Scientist: The target is the lysozyme inhibitor LprI N-terminal domain-containing protein from Solirubrobacter: MRWCALVLGLIVVGCGGPDREAFVREANTACRDRAAGQEALGALPTDELLDASTKLYEQELARLKALEPPEKDRAAHARWVRANAEVVEAWRRYAADADSRAARERVLVRFDRAAELAGELGLSQCDG

The starting binder is a nanobody, numbered sequentially rather than by an antibody scheme: EVQLVESGGGLVQAGGSLRLSCVASGIDIRFNPMAWYRQPPGNERDWVATILIGITEYADSVKGRFTVSRDNAKNTLYLQMNSLEPEDTATYYCWDGDDDIWGQGTLVTVSS

Co-folded model of the target and the binder:
Amino acid sequence: MRWCALVLGLIVVGCGGPDREAFVREANTACRDRAAGQEALGALPTDELLDASTKLYEQELARLKALEPPEKDRAAHARWVRANAEVVEAWRRYAADADSRAARERVLVRFDRAAELAGELGLSQCDG
Amino acid sequence: EVQLVESGGGLVQAGGSLRLSCVASGIDIRFNPMAWYRQPPGNERDWVATILIGITEYADSVKGRFTVSRDNAKNTLYLQMNSLEPEDTATYYCWDGDDDIWGQGTLVTVSS
Repeated sequence: MRWCALVLGLIVVGCGGPDREAFVREANTACRDRAAGQEALGALPTDELLDASTKLYEQELARLKALEPPEKDRAAHARWVRANAEVVEAWRRYAADADSRAARERVLVRFDRAAELAGELGLSQCDG
Repeated sequence: EVQLVESGGGLVQAGGSLRLSCVASGIDIRFNPMAWYRQPPGNERDWVATILIGITEYADSVKGRFTVSRDNAKNTLYLQMNSLEPEDTATYYCWDGDDDIWGQGTLVTVSS
């Protein structure tokens, strides 16, 4: 949704698409919901826990793709979404073989990159 | 060289709490599966808890009372032990699952 604001007494041309505050709020909510979902899984056996977590990361990614960033953040949002897609892929490999050190390292590298990009966007619930 | 050094053990009354630490060097504990084991006097070493990326697991005997965690900045693994029972008396060991390295152990004695 796009809207423009006209302020009486001042002419403000600030029409750049969706509201940044809404973008940040919705992004942070998606990340918070994923983290809360993981915590709610409790003490499942490892295989079931990793599989359920995979679904949570997939659901998060779908929500991140659906966000409407302001025009100025469009490129950064696209990079962040791509980084999160890489997290999902790395997580799937880790979930399939948690004993693989290479899979664990790949997941952590991808988490770090996605967190860095979230930080550049100001997304405090997604950058850690 | 990989080294694990446990600390924080001691004498505590039943119902009390202790926090054990395992300081690691030569590895980055983010990457390795890490675990706590304990060996009661005169008995075999028993698994207590494991921490992995996105996973913590606990032995049934300690679930709800013990919490494993880590501080990546300090490269340190923790075991928070609450509601201690005399049956928790043991030497507690930190274990690095990738390198199969153990610390020296720290003794916990729980008195009635």

How does it sit?

Colleague: Against a largely helical face. Its CDR1 runs along target Arg101 to Asp112, CDR2 reaches target Thr46, Leu49, Leu50 and Tyr94, and Asp98 in CDR3 pairs with target Arg101 and Arg104. All structures and outcomes here are computed, not measured, and may be mistaken.

Scientist: Binder Arg30 forms a salt bridge with target Asp112, and Ile53 touches target Tyr94, Arg104 and Leu108. Suppose R30P and I53L were introduced. What would happen to binding?

Colleague: It would probably weaken greatly, with no reliable pose. Proline removes the charge and constrains the backbone, but either change could be responsible.

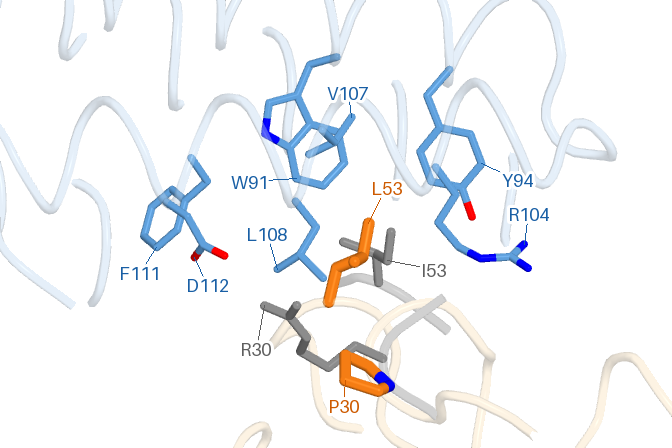
R30P and I53L near target Tyr94, Arg104, Leu108 and Asp112, with old side chains gray, new ones orange and target residues blue. Here and below, any dashes link polar atoms that lie close in one sampled model; the discussion ignores those that don't recur across predictions.

Scientist: Binder Pro33 rests against target Arg104. How would P33E change the interaction?

Colleague: It is predicted to weaken it sharply, leaving the pose uncertain. Proline's compact ring may matter more than an opposite charge beside that arginine.

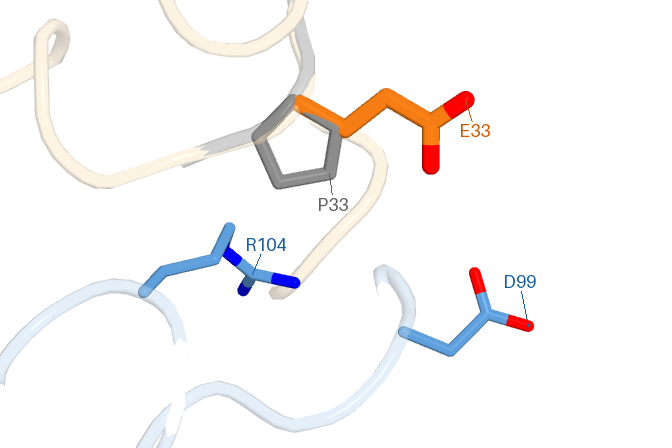
P33E overlaid on the earlier pose, near target Asp99 and Arg104.

Scientist: Binder Phe31 lies on target Glu105 and Leu108, and its backbone hydrogen-bonds to Arg104. Could F31D weaken the interaction?

Colleague: Yes, likely by a lot, and no dependable pose emerges. Aspartate presumably suits neither the greasy leucine nor the negative glutamate.

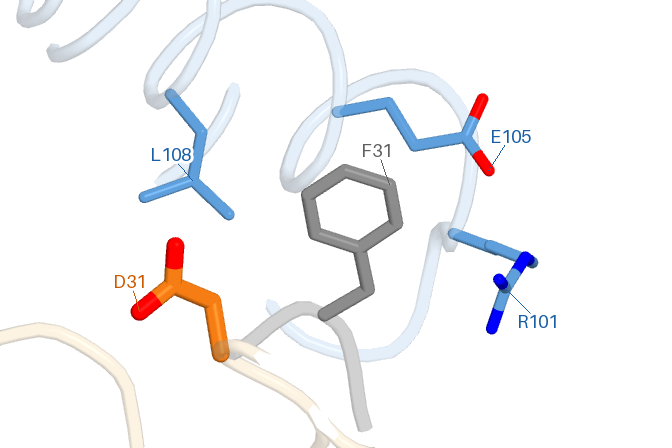
F31D overlaid on the earlier pose, near target Arg101, Glu105 and Leu108.

Scientist: With that same ring replaced, is binding diminished in the F31V variant?

Colleague: No, it is predicted to improve, making this the best design so far. Valine keeps those contacts and adds target Arg101. A smaller hydrophobic group may settle more easily against the helix.

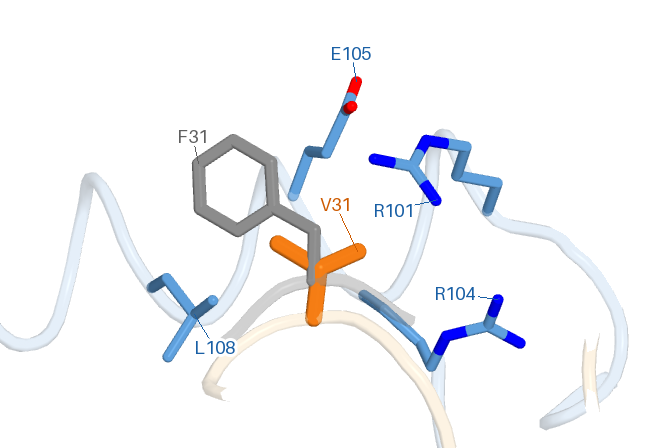
F31V beside target Arg101, Arg104, Glu105 and Leu108.

Scientist: Binder Ile53 now touches target Trp91, Tyr94, Arg104 and Leu108, while Gly54 grazes Trp91. How do I53L and G54S together look for binding?

Colleague: Promising: predicted binding improves, and both join F31V in the best design so far. Leu53 also reaches target Val107, and Ser54 hydrogen-bonds to target Tyr57. Either could supply the gain. Leucine's fit here also casts suspicion on R30P in the earlier pair.

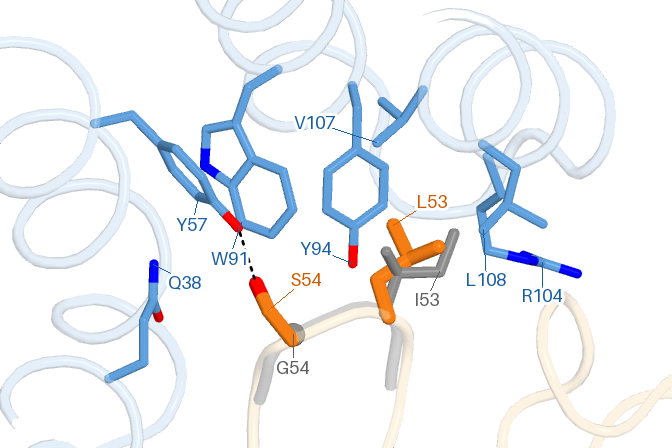
I53L and G54S among target Tyr57, Trp91, Tyr94, Val107 and Leu108.

Scientist: Binder Val31 lies along the target helix, and Asp98 pairs with target Arg101 and Arg104. Suppose V31W and D98I were introduced?

Colleague: Binding would probably fall steeply, with no trustworthy pose. Tryptophan may crowd the helix, and isoleucine cannot form salt bridges, but the effects can't be separated.

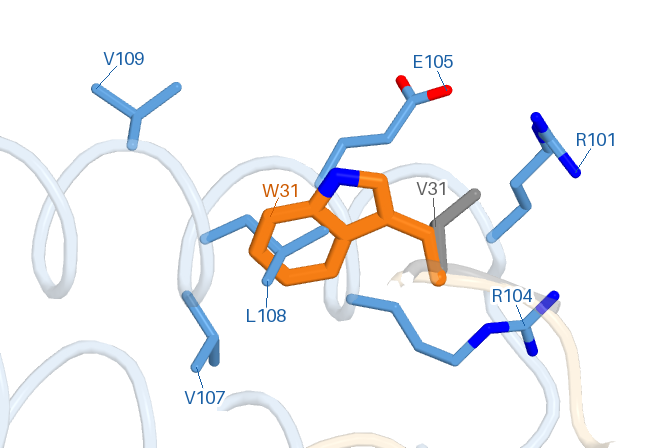
V31W overlaid on the earlier pose, near target Arg101, Arg104, Glu105 and Leu108.

Scientist: Binder Asn32 hydrogen-bonds to target Arg101. How would N32D change the interaction?

Colleague: It likely wouldn't, so Asn32 stays. Aspartate makes a salt bridge instead, perhaps offset by the cost of drawing a charge out of water.

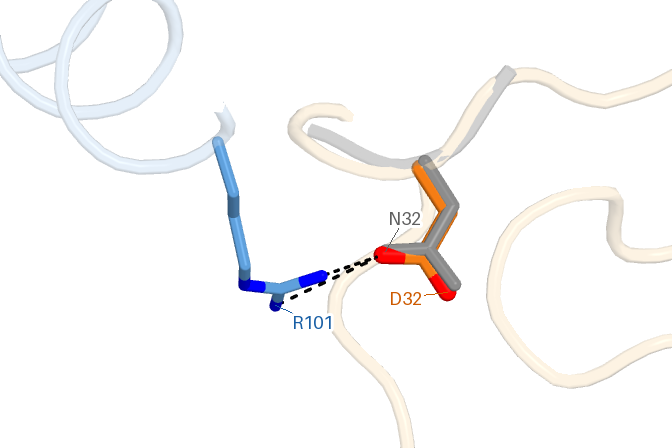
N32D beside target Arg101.

Scientist: Binder Glu57 hydrogen-bonds to target Thr46 and lies against it and Leu49. Could E57I weaken the interaction?

Colleague: Unlikely; it should strengthen it greatly, and this becomes the best design so far. Ile57 sits on target Gly42 and Leu49, a nonpolar patch that probably prefers hydrocarbon to an acid. Binder Leu52 slips off target Arg104, but binder Pro33, Trp47 and Ser54 pick up target Arg104, Ala43 and Phe111 respectively.

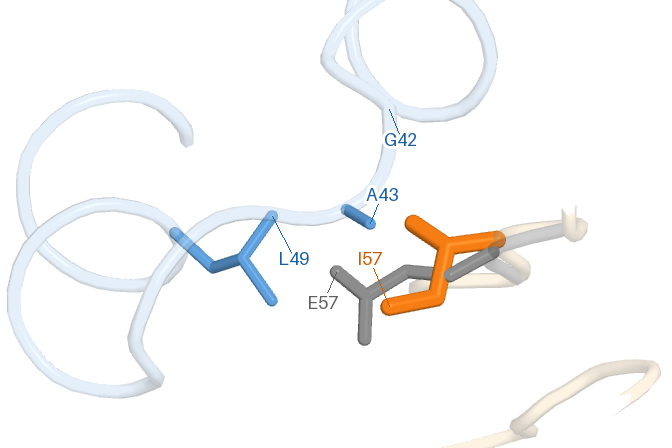
E57I near target Gly42, Ala43 and Leu49, with the old binder overlaid on the new pose.

Scientist: Binder Val31 touches target Arg101, Glu105 and Leu108. Is binding diminished in the V31L variant?

Colleague: No, it is predicted to be about the same, and valine stays. Leucine keeps those contacts and also leans on target Arg104, so either modest aliphatic side chain seems to fit.

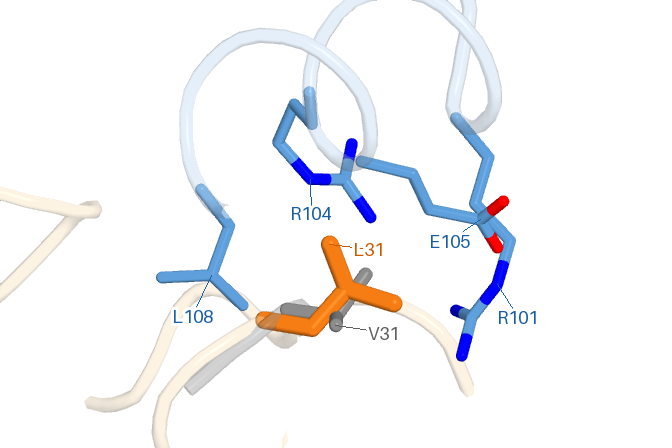
V31L beside target Arg101, Arg104, Glu105 and Leu108.

Scientist: Binder Leu52 only brushes the target, while Ile55 sits on target Leu49 and Trp91. How do L52I and I55Y look?

Colleague: Poor; predicted binding deteriorates. Ile52 stays peripheral, and Tyr55 adds target Leu50 and a hydrogen bond to Tyr94. However, contacts with target Gln38, Gly42 and Ala43 disappear. The ring may displace the loop, though L52I could contribute.

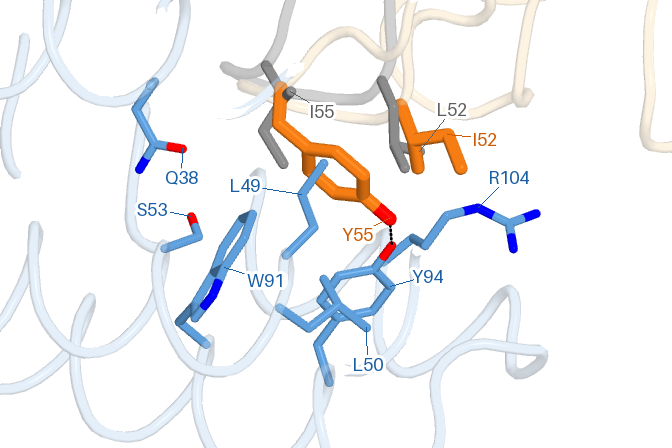
L52I and I55Y among target Leu49, Leu50, Trp91 and Tyr94.

Scientist: Binder Arg30 lies on target Leu108 and pairs with Asp112. Suppose R30A were introduced?

Colleague: Binding would probably weaken greatly. Alanine still touches Leu108, but the salt bridge goes, and binder Val31 and Leu53 both lose Leu108. The arginine appears to anchor this end of the interface.

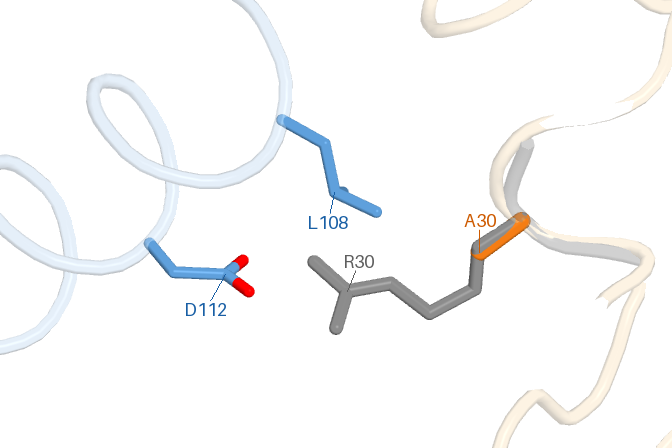
R30A beside target Leu108 and Asp112.

Scientist: Binder Leu53 nestles among target Trp91, Tyr94, Val107 and Leu108. Ser54 hydrogen-bonds to target Gln38 and Tyr57 and touches Phe111. How would L53N and S54W change things?

Colleague: They are expected to weaken binding severely, with no credible pose. A polar amide in a hydrophobic pocket and a large ring in serine's space are both plausible causes.

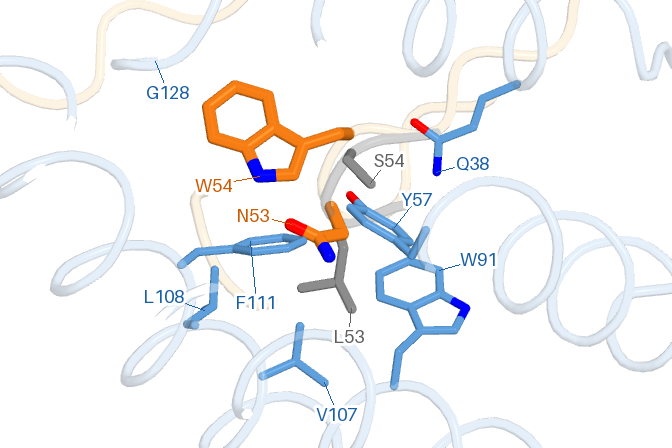
L53N and S54W overlaid on the earlier pose, near target Gln38, Tyr57, Trp91 and Phe111.

Scientist: Could I55L weaken the interaction, given binder Ile55's contacts with target Leu49 and Trp91?

Colleague: Unlikely; it should stay similar, and isoleucine remains. Leucine keeps Trp91 and trades Leu49 for target Gln38, while binder Tyr58 loses target Glu39. The exact branching seems unimportant.

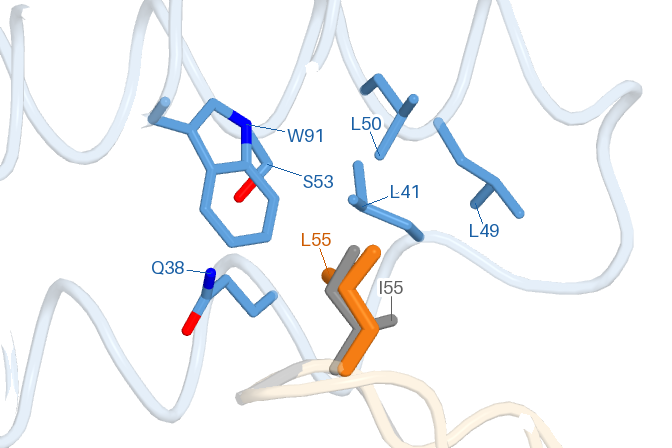
I55L among target Gln38, Leu49 and Trp91.

Scientist: Back to binder Pro33, on target Arg104. Is binding diminished in the P33D variant?

Colleague: Yes, heavily, in the prediction. Aspartate hardly meets Arg104 and forms no salt bridge, while binder Val31 loses target Arg101 and Leu108. As with glutamate, removing proline may unsettle CDR1.

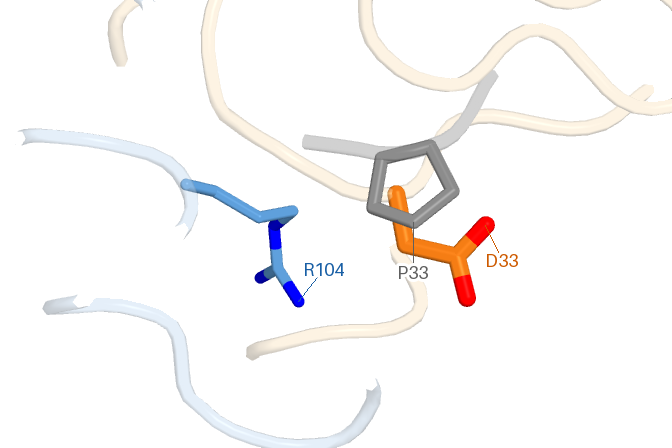
P33D beside target Arg104.

Scientist: With binder Val31 on the target helix and Leu52 at the margin, how do V31F and L52I look?

Colleague: Unfavorable; predicted binding drops. Phe31 keeps valine's contacts, and both new side chains lean on target Arg104. But binder Asn32 loses its hydrogen bond to target Arg101, and Leu53 loses target Leu108. That fits the earlier preference for valine, though L52I may share the blame.

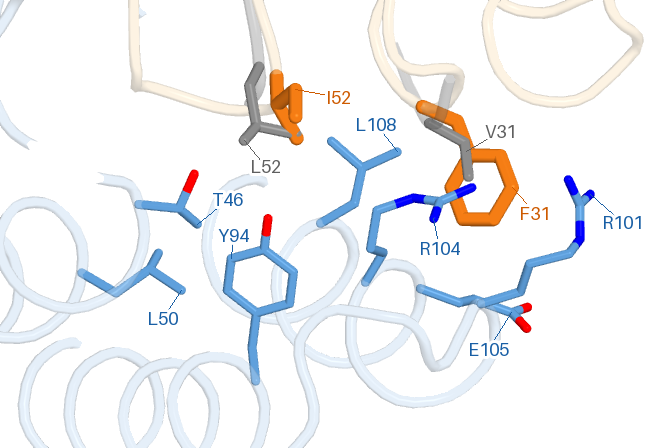
V31F and L52I near target Arg101, Arg104, Glu105 and Leu108.

Scientist: Binder Ser54 bonds to target Gln38 and Tyr57, and binder Ile57 covers target Gly42 and Leu49. Suppose S54T and I57K were introduced?

Colleague: Binding would probably weaken. Lysine keeps that packing and hydrogen-bonds to the target backbone at Gly42 and Leu44, but threonine loses both of serine's bonds. That loss, or the charge on a nonpolar patch, could explain it.

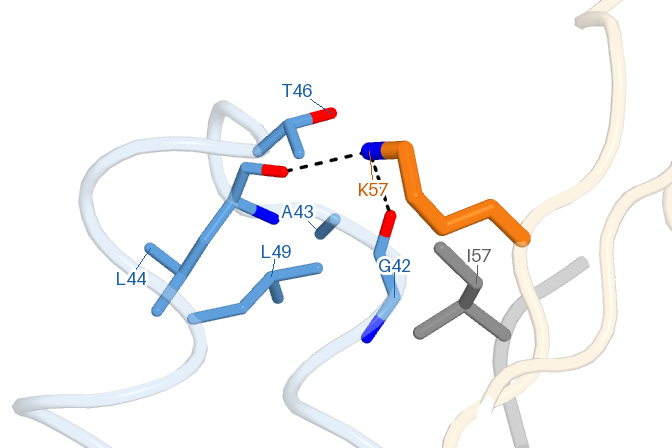
I57K near target Gly42, Leu44 and Leu49.

Scientist: How would L52V and I55L change the interaction, with binder Leu52 peripheral and Ile55 on target Leu49 and Trp91?

Colleague: They likely wouldn't, so neither is kept. Val52 stays marginal and Leu55 holds Trp91. Contacts with target Glu39, Gly42 and Ala43 go, apparently at little cost.

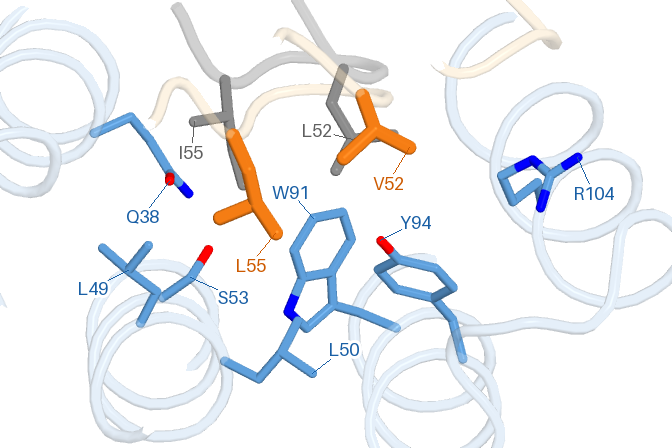
L52V and I55L near target Leu49, Trp91, Tyr94 and Arg104.

Scientist: Binder Leu52 skims target Thr46, Leu50, Tyr94 and Arg104. Could L52V alone weaken binding?

Colleague: Unlikely; it should stay similar, and leucine remains. Valine just reaches Tyr94 and Arg104. The same three outlying contacts vanish, so they probably aren't essential.

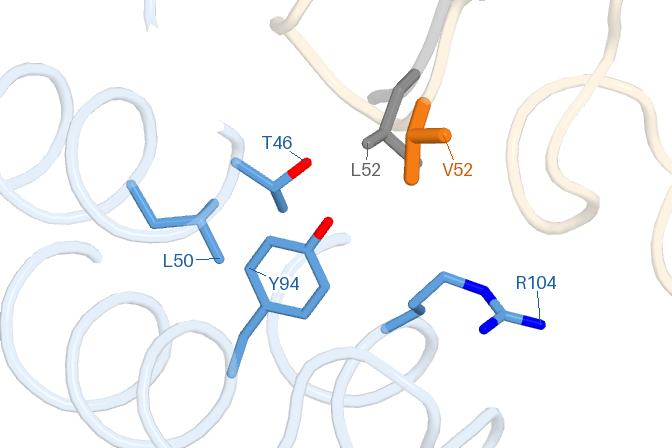
L52V near target Thr46, Leu50, Tyr94 and Arg104.

Scientist: Binder Thr56 grazes target Gln38 and Glu39. Is binding diminished in the T56V variant?

Colleague: No, it is predicted to hold steady, and threonine stays. Valine only skims Glu39, suggesting the hydroxyl contributes little.

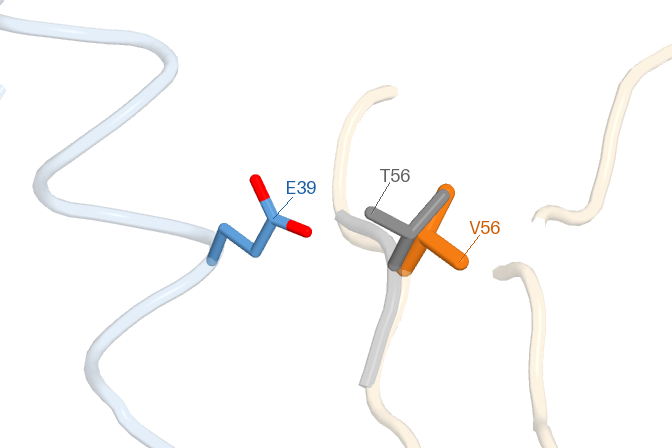
T56V beside target Glu39.

Scientist: Which design is best overall?

Colleague: The one carrying F31V, I53L, G54S and E57I, predicted to bind far better than the start, with a confidently modelled interface: EVQLVESGGGLVQAGGSLRLSCVASGIDIRVNPMAWYRQPPGNERDWVATILLSITIYADSVKGRFTVSRDNAKNTLYLQMNSLEPEDTATYYCWDGDDDIWGQGTLVTVSS

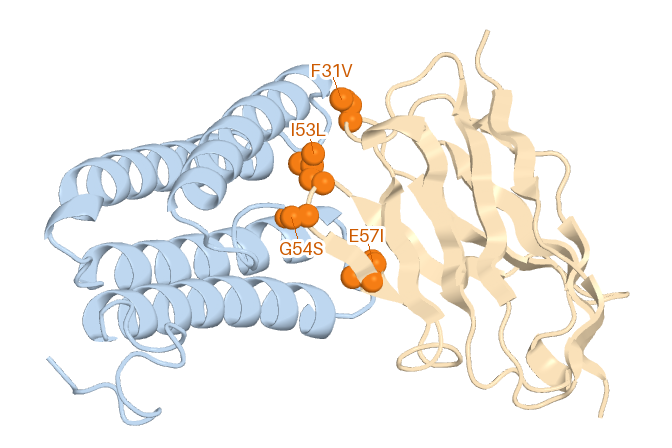
The final complex, with the target pale blue, the binder pale orange and the changed side chains as orange spheres.

Scientist: So what does this target want from a binder?

Colleague: In CDR1, the predictions favor Arg30 facing target Asp112, valine or leucine at 31, asparagine or aspartate at 32, and proline at 33. In CDR2, they favor leucine at 53 in the target's Trp91 and Tyr94 pocket, a small hydrogen-bonding serine at 54, and aliphatic side chains at 55 and 57, especially Ile57 on target Gly42 and Leu49. Binder Asp98 pairs with target Arg101 and Arg104, though it is never changed alone. Binder positions 52 and 56 tolerate valine.

The predictions argue against removing Arg30 or placing acids at binder positions 31, 33 or 57. Large rings at 31, 54 and 55 also look unfavorable, though that evidence comes mostly from paired changes.